Shaping a Nanobody Against a RelE/ParE Family Toxin

The surface covered by our nanobody was mostly helical, with oily side chains flanked by charged ones and a strand running along one edge. It belonged to a type II toxin-antitoxin system toxin of the RelE/ParE family, from Bacteroidota. Every structure and binding effect you will meet here was computed, and none was measured.

The target sequence was: MKSGFNIIWSDEAKNNLLCIIDYFETNWNEKGLRNFFEKFEKTLQLISQNPQIFRLTNKRKNVRKCVFSKQTSIYYKFENNKVYLITLFDNRQNPKRLKILKVK

The starting nanobody was: QVQLQESGGGLVQAGGSLRLSCAASGNLLDLLYVGWYRQAPGKEREFVAAIALNGVIVYADSVKGRFTISRDNAKNTVYLQMNSLKPEDTAVYYCASPLSPYWGQGTQVTVSS

The predicted pose of the binder on its target:
Amino acid sequence: MKSGFNIIWSDEAKNNLLCIIDYFETNWNEKGLRNFFEKFEKTLQLISQNPQIFRLTNKRKNVRKCVFSKQTSIYYKFENNKVYLITLFDNRQNPKRLKILKVK
Amino acid sequence: QVQLQESGGGLVQAGGSLRLSCAASGNLLDLLYVGWYRQAPGKEREFVAAIALNGVIVYADSVKGRFTISRDNAKNTVYLQMNSLKPEDTAVYYCASPLSPYWGQGTQVTVSS
């Protein structure tokens, strides 16, 4: 049984995730990518079930920050049974953002 | 919303092959990744394989070299080709996009010795 808040991905957060996935592929780190997916899935389930669990980083905009790893933080807000993923910050990404998403 | 429907399960002898299909009712390209998970009776659900929107593929160690995941965007379908099947592969197989989340209802695979 999956209960909790529905998760809504911003375009920015989607692009951030795909950049993280590309990072693991480019570095030939398949085991790291598997571990990332497993932990990330569990973390989103936790946020979906208990969206208030992580501390506010911006009280005015009601934004919360989950420190996922030394490299990755998840920024989100929630309201009306929905969790909005705003941005995934990952310090391994190129400071320039990846351009348009590519489908393979 | 997206619905995922598995098909292709069944009974097969050890060493045999099966191909599972996961048809999506919505656009597969709206999903960040689609994967296969399996659950044997009395065990926790485990990851099998996934294909991300950008084409990156990941396998569990227990199936690498025997299973192949693929995506056919024209047919809006993800496949899992399972070769060299073992009795340990017996489980209900689920197609899922767990970050959304969307889960299929599962298809039974039984591998006889």

Residues are numbered sequentially along each chain, without an antibody numbering scheme. At the outset, the binder's CDR1 lay against the target's Trp9, Lys14, Leu17, Leu18 and Phe37. CDR2 covered a stretch from target Leu18 and Ile21 to Leu33 and Arg34, while CDR3 reached target Trp9, Phe40, Glu41 and Leu44. From the framework, binder Asp61 and Lys64 formed salt bridges with target Arg34 and Glu30. Each variant was compared with the parent sequence, meaning the best design up to that point.

1. Seemingly, the p.Leu53Glu variant's predicted affinity for the target was lower than that of the parent sequence. Binder Leu53, in CDR2, had rested on target Leu18, and with glutamate there the binder could not be placed reliably. A carboxylate is costly to strip of water, and a leucine neighbour offers nothing in return, which may explain the loss. The swap was dropped.

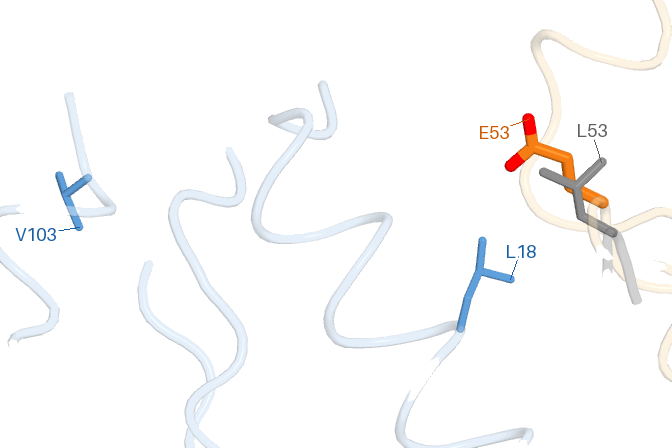
The p.Leu53Glu swap is shown with target Leu18 and Val103, with the old side chain in gray, the new one in orange and target residues in blue. In every panel, a dashed line is a polar contact in that particular model; the text follows the consensus of the predictions, so the two can differ.

2. Once p.Leu32Ile + p.Val56Ile was introduced, the modelled interaction with the target persisted essentially unaltered. In CDR1, Ile32 kept leucine's contacts with target Trp9, Lys14 and Leu17 but let go of Leu18. In CDR2, the longer Ile56 still covered target Ile21 and Glu25 and now reached Asp22. The loss and the gain may have cancelled, or both may have been minor. The parent sequence stayed.

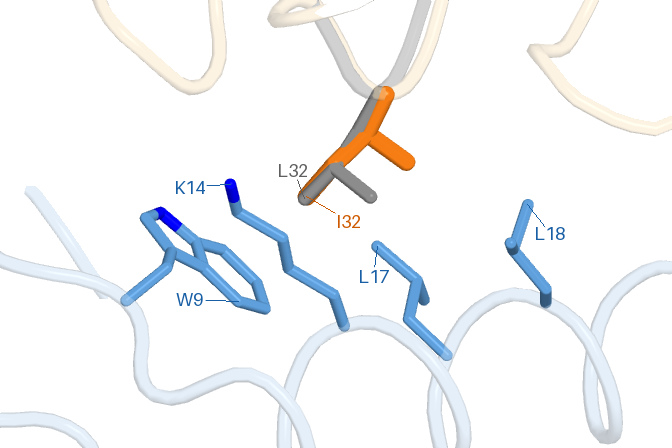
The p.Leu32Ile swap is shown with target Trp9, Lys14, Leu17 and Leu18.

3. The interface after p.Asn54Arg was predicted to be about as stable as before. Like the asparagine, this CDR2 arginine leaned on target Leu18, and it added a salt bridge to target Asp22. Exposed salt bridges often earn little, because water already satisfies both charges and a long side chain must give up its freedom. Perhaps that happened here, and Asn54 was retained.

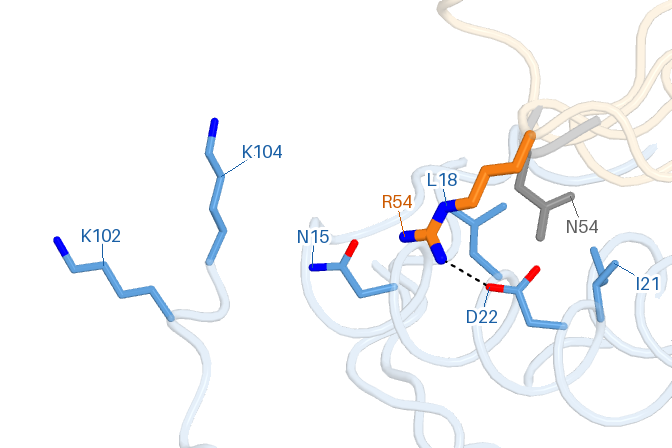
The p.Asn54Arg swap is shown among target residues including Leu18, Ile21 and Asp22.

4. The p.Leu29Ile + p.Leu32Phe variant was computed to bind the target worse. Within CDR1, Leu29 had touched target Val103, and Leu32 had nestled among target Trp9, Lys14, Leu17 and Leu18. The variant gave no trustworthy arrangement of the complex. A rigid ring may have been too bulky for the niche at position 32, but the swaps came together, so neither could be blamed alone. Both were discarded.

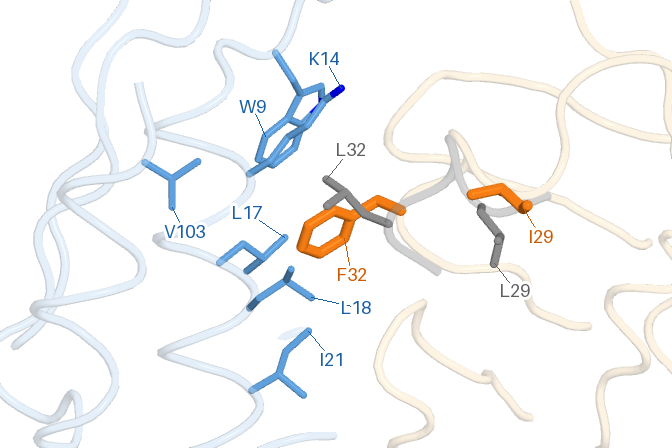
The p.Leu29Ile + p.Leu32Phe swaps are shown with target residues including Trp9, Leu17, Leu18 and Val103.

5. The p.Pro98Arg swap yielded a binder expected to grip the target less firmly than the parent sequence did. Pro98, in CDR3, had lain against target Glu41. You might imagine arginine pairing with that acid, but no convincing binding geometry emerged. The long, positive side chain may simply have fitted poorly at this point in the loop. Proline stayed.

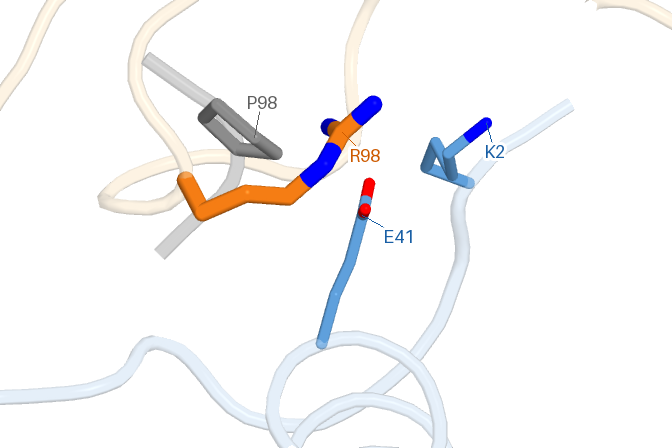
The p.Pro98Arg variant is laid onto the earlier design's pose, beside target Lys2 and Glu41.

6. For p.Asn54Pro, the computed affinity fell far below that of the parent sequence. Asn54 had contacted target Leu18, whereas the proline variant found no dependable position on the target. Since arginine had been tolerated here, the backbone was a likely cause: proline lacks an amide hydrogen and restricts the angles a tight CDR2 turn can adopt. The swap was rejected.

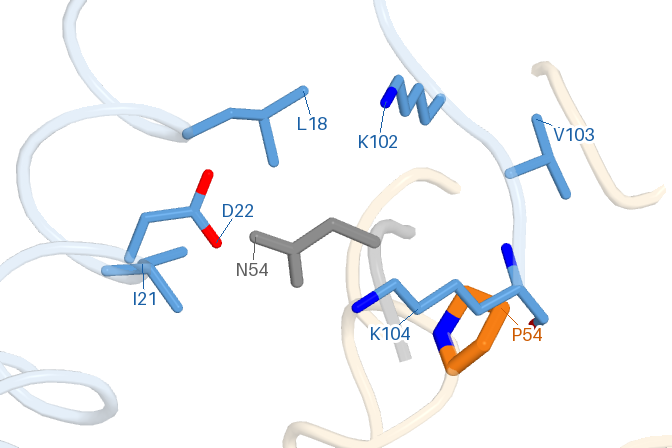
The p.Asn54Pro variant is laid onto the earlier design's pose, near target residues including Leu18, Ile21 and Asp22.

7. Once p.Gly55Ala + p.Leu99Ser was introduced, the predicted interaction strengthened. Gly55, in CDR2, had grazed target Lys104, and alanine made no lasting contact. Leu99, in CDR3, had made a backbone hydrogen bond with target Trp9 and packed against Trp9, Phe40, Glu41 and Leu44, while serine only brushed Ile7 and Trp9. Locally, those were losses, but the whole binder shifted. Its Tyr33 gained target Leu17 and Phe40, and its framework Tyr37 met target Glu41, which binder Pro98 had left. Removing the leucine may have let the binder settle more closely, although neither swap was tested alone. This variant became the parent sequence.

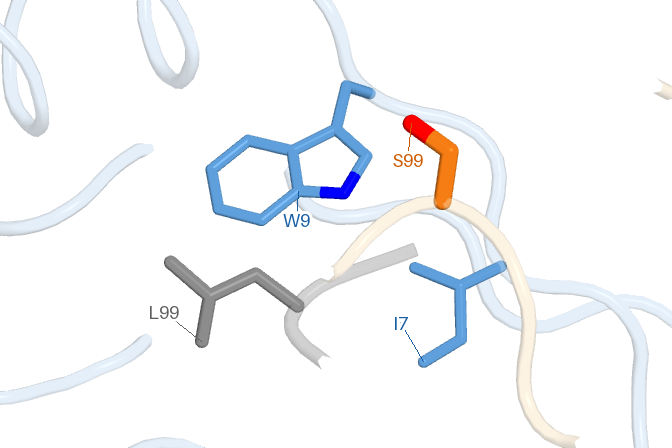
The p.Leu99Ser swap is shown with target Ile7 and Trp9, with the old binder laid onto the new pose.

8. The interface after p.Ser97Arg + p.Pro98Met was modelled as far less stable. In CDR3, Ser97 had only skimmed target Glu41, while Pro98 now lay on target Trp9 and made a backbone hydrogen bond with it. With both replaced, the docking became uncertain. Two long side chains plausibly crowded this part of the loop, though their separate effects were unknown. Neither was kept.

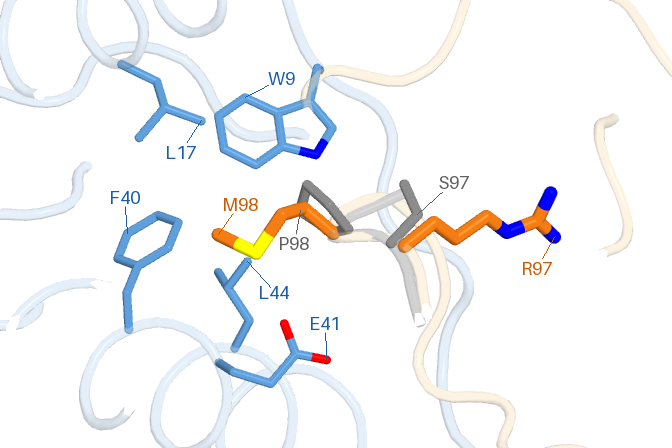
The p.Ser97Arg + p.Pro98Met swaps are shown with target Trp9, Leu17, Phe40, Glu41 and Leu44.

9. The p.Leu32Val + p.Tyr33Ala variant was predicted to bind the target worse. Val32 held target Lys14, Leu17 and Leu18 but lost Trp9. Binder Tyr33 had spanned target Leu17, Phe37 and Phe40 and hydrogen-bonded to Glu41, whereas alanine reached only Phe37. Elsewhere, binder Pro98 picked up target Leu17, and binder Trp103 lost target Gln45. Shrinking two neighbouring CDR1 residues probably left the hydrophobic centre underfilled, and the parent sequence stood.

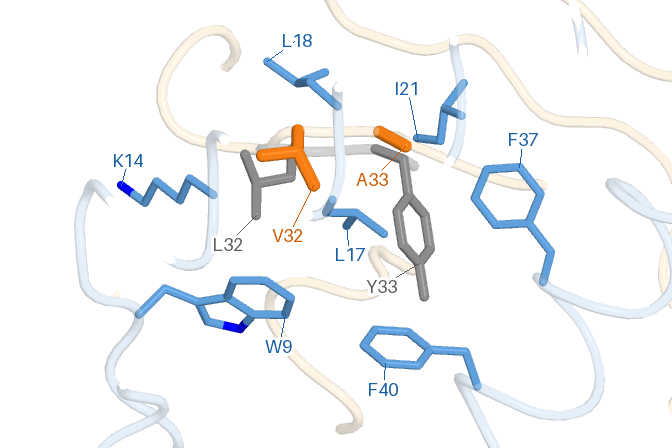
The p.Leu32Val + p.Tyr33Ala swaps are shown with target residues including Trp9, Leu17, Phe37 and Phe40.

10. The p.Asn54Val + p.Pro101Phe pair yielded a binder computed to grip the target far less firmly. Asn54 had been in light contact with target Leu18, Ile21 and Asp22, as had CDR3's Pro101 with target Phe5, Gln45 and Ser48. The variant could not be positioned with any certainty. Such faint contacts did not explain so large a drop, which may instead have reflected altered loop shapes. Both swaps were set aside.

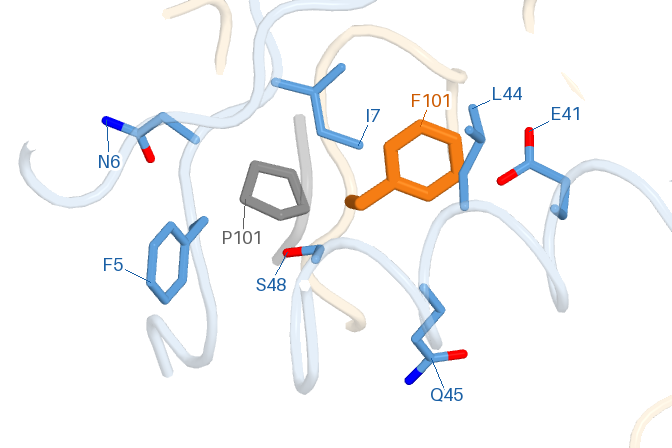
The p.Pro101Phe swap is shown with target residues including Phe5, Ile7, Leu44, Gln45 and Ser48.

11. Seemingly, the p.Val58Ala variant had a higher predicted affinity than the parent sequence. Val58, in CDR2, had pressed against target Leu33, Arg34 and Phe37. Alanine kept Leu33 and Phe37 and released Arg34. The contacts alone did not account for the gain, but a methyl group may have sat more comfortably against this helix than a branched side chain. Ala58 was carried forward.

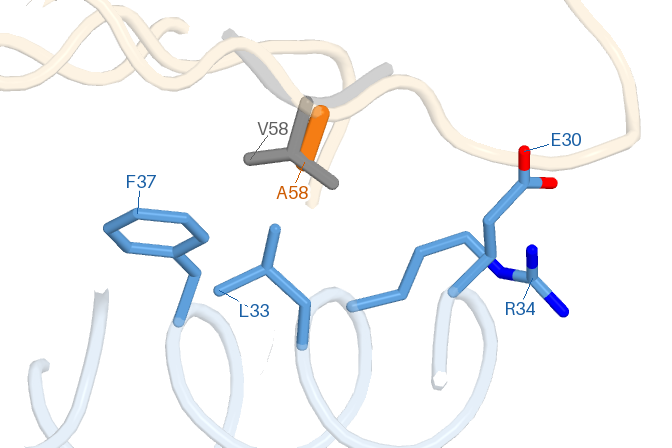
The p.Val58Ala swap is shown with target Glu30, Leu33, Arg34 and Phe37.

12. Once p.Tyr33Leu + p.Val56Ile was introduced, the modelled interaction weakened sharply. Leucine at binder position 33 kept target Phe37 but lost Leu17 and Phe40, while Ile56 again added target Asp22 to Ile21 and Glu25. Binder Pro98 gained target Phe40, but binder Leu32 and Leu53 both left target Leu18, and binder Tyr37 lost its hydrogen bond to the backbone of target Phe37. Ile56 had appeared earlier in a neutral pair, so suspicion fell mainly on the missing aromatic ring. The variant was dropped.

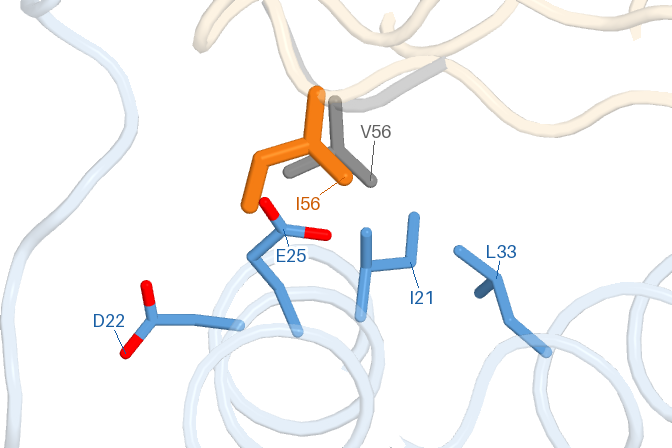
The p.Val56Ile swap is shown with target Ile21, Asp22, Glu25 and Leu33.

13. The interface after p.Leu29Phe was, by prediction, about as stable as before. This CDR1 position had touched target Val103 in the starting design, but by now neither leucine nor phenylalanine held a persistent contact. Extra hydrophobic surface presumably had nothing to bury itself against. Leu29 remained.

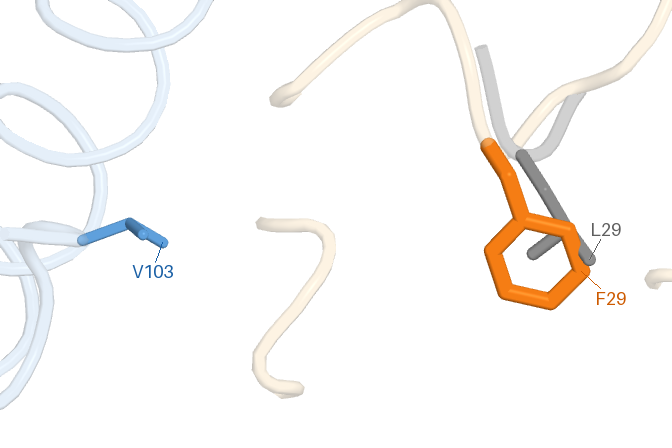
The p.Leu29Phe swap is shown with target Val103.

14. The p.Pro98Asp variant was computed to bind the target better. Aspartate preserved both the packing against target Trp9 and the backbone hydrogen bond with it. Binder Tyr33 regained a hydrogen bond to target Glu41, while binder Leu53 lost target Leu18 and binder Tyr102 lost a hydrogen bond to target Asn6. Aspartate itself found no new partner, so the cause was unclear. A short side chain with a freer backbone may have let CDR3 settle, whereas the variants with long arginine or methionine here had fared poorly. This became the parent sequence.

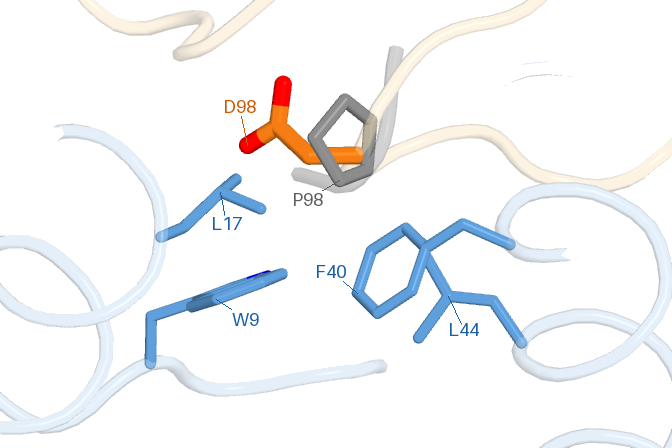
The p.Pro98Asp swap is shown with target Trp9, Leu17, Phe40 and Leu44.

15. The p.Tyr33Ser swap yielded a binder predicted to grip the target far less firmly. Tyrosine had covered target Leu17, Phe37 and Phe40 while hydrogen-bonding to Glu41, and with serine no credible complex was found. Serine has a hydroxyl too, but it lacks the ring that probably filled the space and carried that hydroxyl to its partner. This time the position had been changed alone, and Tyr33 stayed.

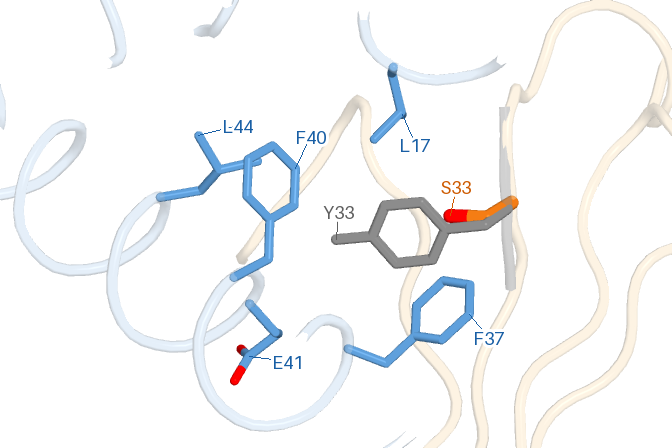
The p.Tyr33Ser swap is shown with target Leu17, Phe37, Phe40, Glu41 and Leu44.

16. For p.Tyr33Glu, the modelled affinity was far lower than that of the parent sequence. The same tyrosine contacts were at stake, and again the binder's placement was unresolved. Besides lacking the ring, glutamate would have put a negative charge among hydrophobic side chains and near target Glu41, probably a further burden. It was not adopted.

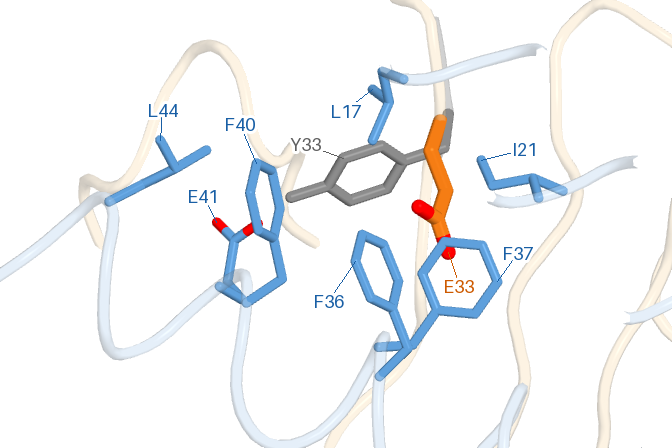
The p.Tyr33Glu variant is laid onto the earlier design's pose, among target residues including Leu17, Phe37, Phe40 and Glu41.

17. Once p.Asn54Gln was introduced, the computed interaction weakened greatly. Asn54 had by now formed a hydrogen bond to the backbone of target Leu18, while glutamine, one methylene longer, made no stable contact. Binder Tyr33 lost target Phe40, binder Tyr37 lost its bond to the backbone of target Phe37, and binder Tyr102 lost target Ser3. New contacts from binder Ala58 to target Arg34 and from binder Trp103 to target Lys2 did not compensate. Asparagine's exact reach may have mattered in this pose, since the longer arginine had been tolerated before the binder shifted. Asn54 was kept.

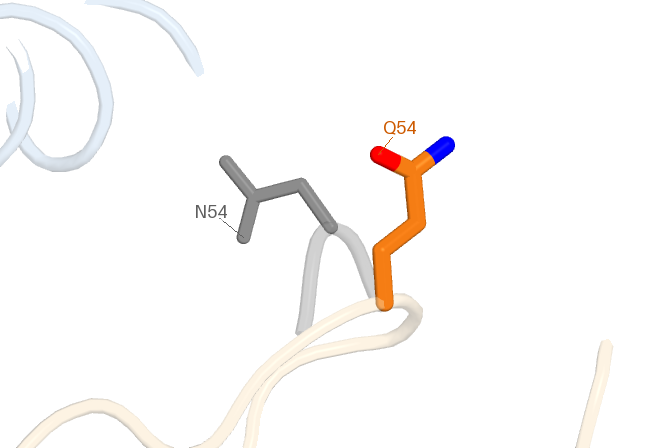
The p.Asn54Gln swap is shown with the old binder laid onto the new pose, with no target residue close enough to be drawn.

The best design overall was therefore variant 14, carrying p.Gly55Ala + p.Val58Ala + p.Pro98Asp + p.Leu99Ser. It was predicted to bind far better than the starting nanobody, with a confidently modelled interface.

Its sequence was: QVQLQESGGGLVQAGGSLRLSCAASGNLLDLLYVGWYRQAPGKEREFVAAIALNAVIAYADSVKGRFTISRDNAKNTVYLQMNSLKPEDTAVYYCASDSSPYWGQGTQVTVSS

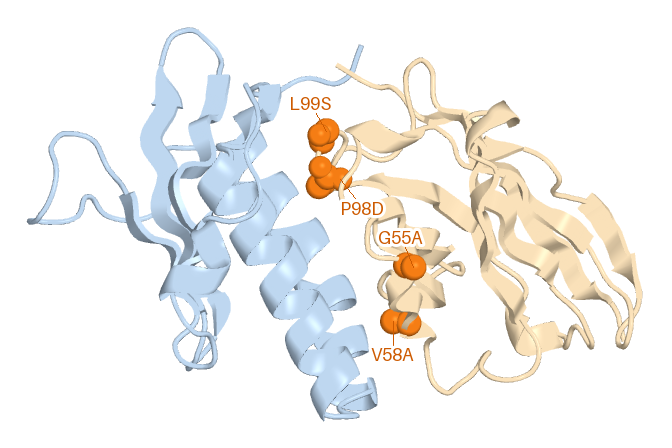
The whole final complex is shown with the target in pale blue, the binder in pale orange and the side chains that differ from the start as orange spheres.

So what did this target want from a binder? Above all, the predictions favored tyrosine at binder position 33, with its ring against target Leu17, Phe37 and Phe40 and a hydrogen bond to Glu41. Beside it, they favored a medium-sized aliphatic residue such as Leu32 against target Trp9, Lys14, Leu17 and Leu18. In CDR2, they favored Asn54 for the backbone of target Leu18, valine or perhaps isoleucine at 56 over target Ile21, and a small Ala58 against target Leu33 and Phe37. In CDR3, they favored a short Asp98 beside target Trp9, with Ser99 arriving only in company with Ala55. Around this centre, the final model retained the salt bridges from binder Asp61 and Lys64, and used binder Tyr37, Phe47, Pro101 and Tyr102 for further contact, although none of these was tested singly.

The predictions argued against small, aliphatic or acidic replacements for binder Tyr33, glutamate at 53, proline or glutamine at 54, and long side chains around 97 and 98. An added salt bridge at 54 or a larger ring at 29 brought no evident benefit. On this surface they favored a well-seated tyrosine, with compact side chains in the surrounding loops that appeared to leave it room to settle.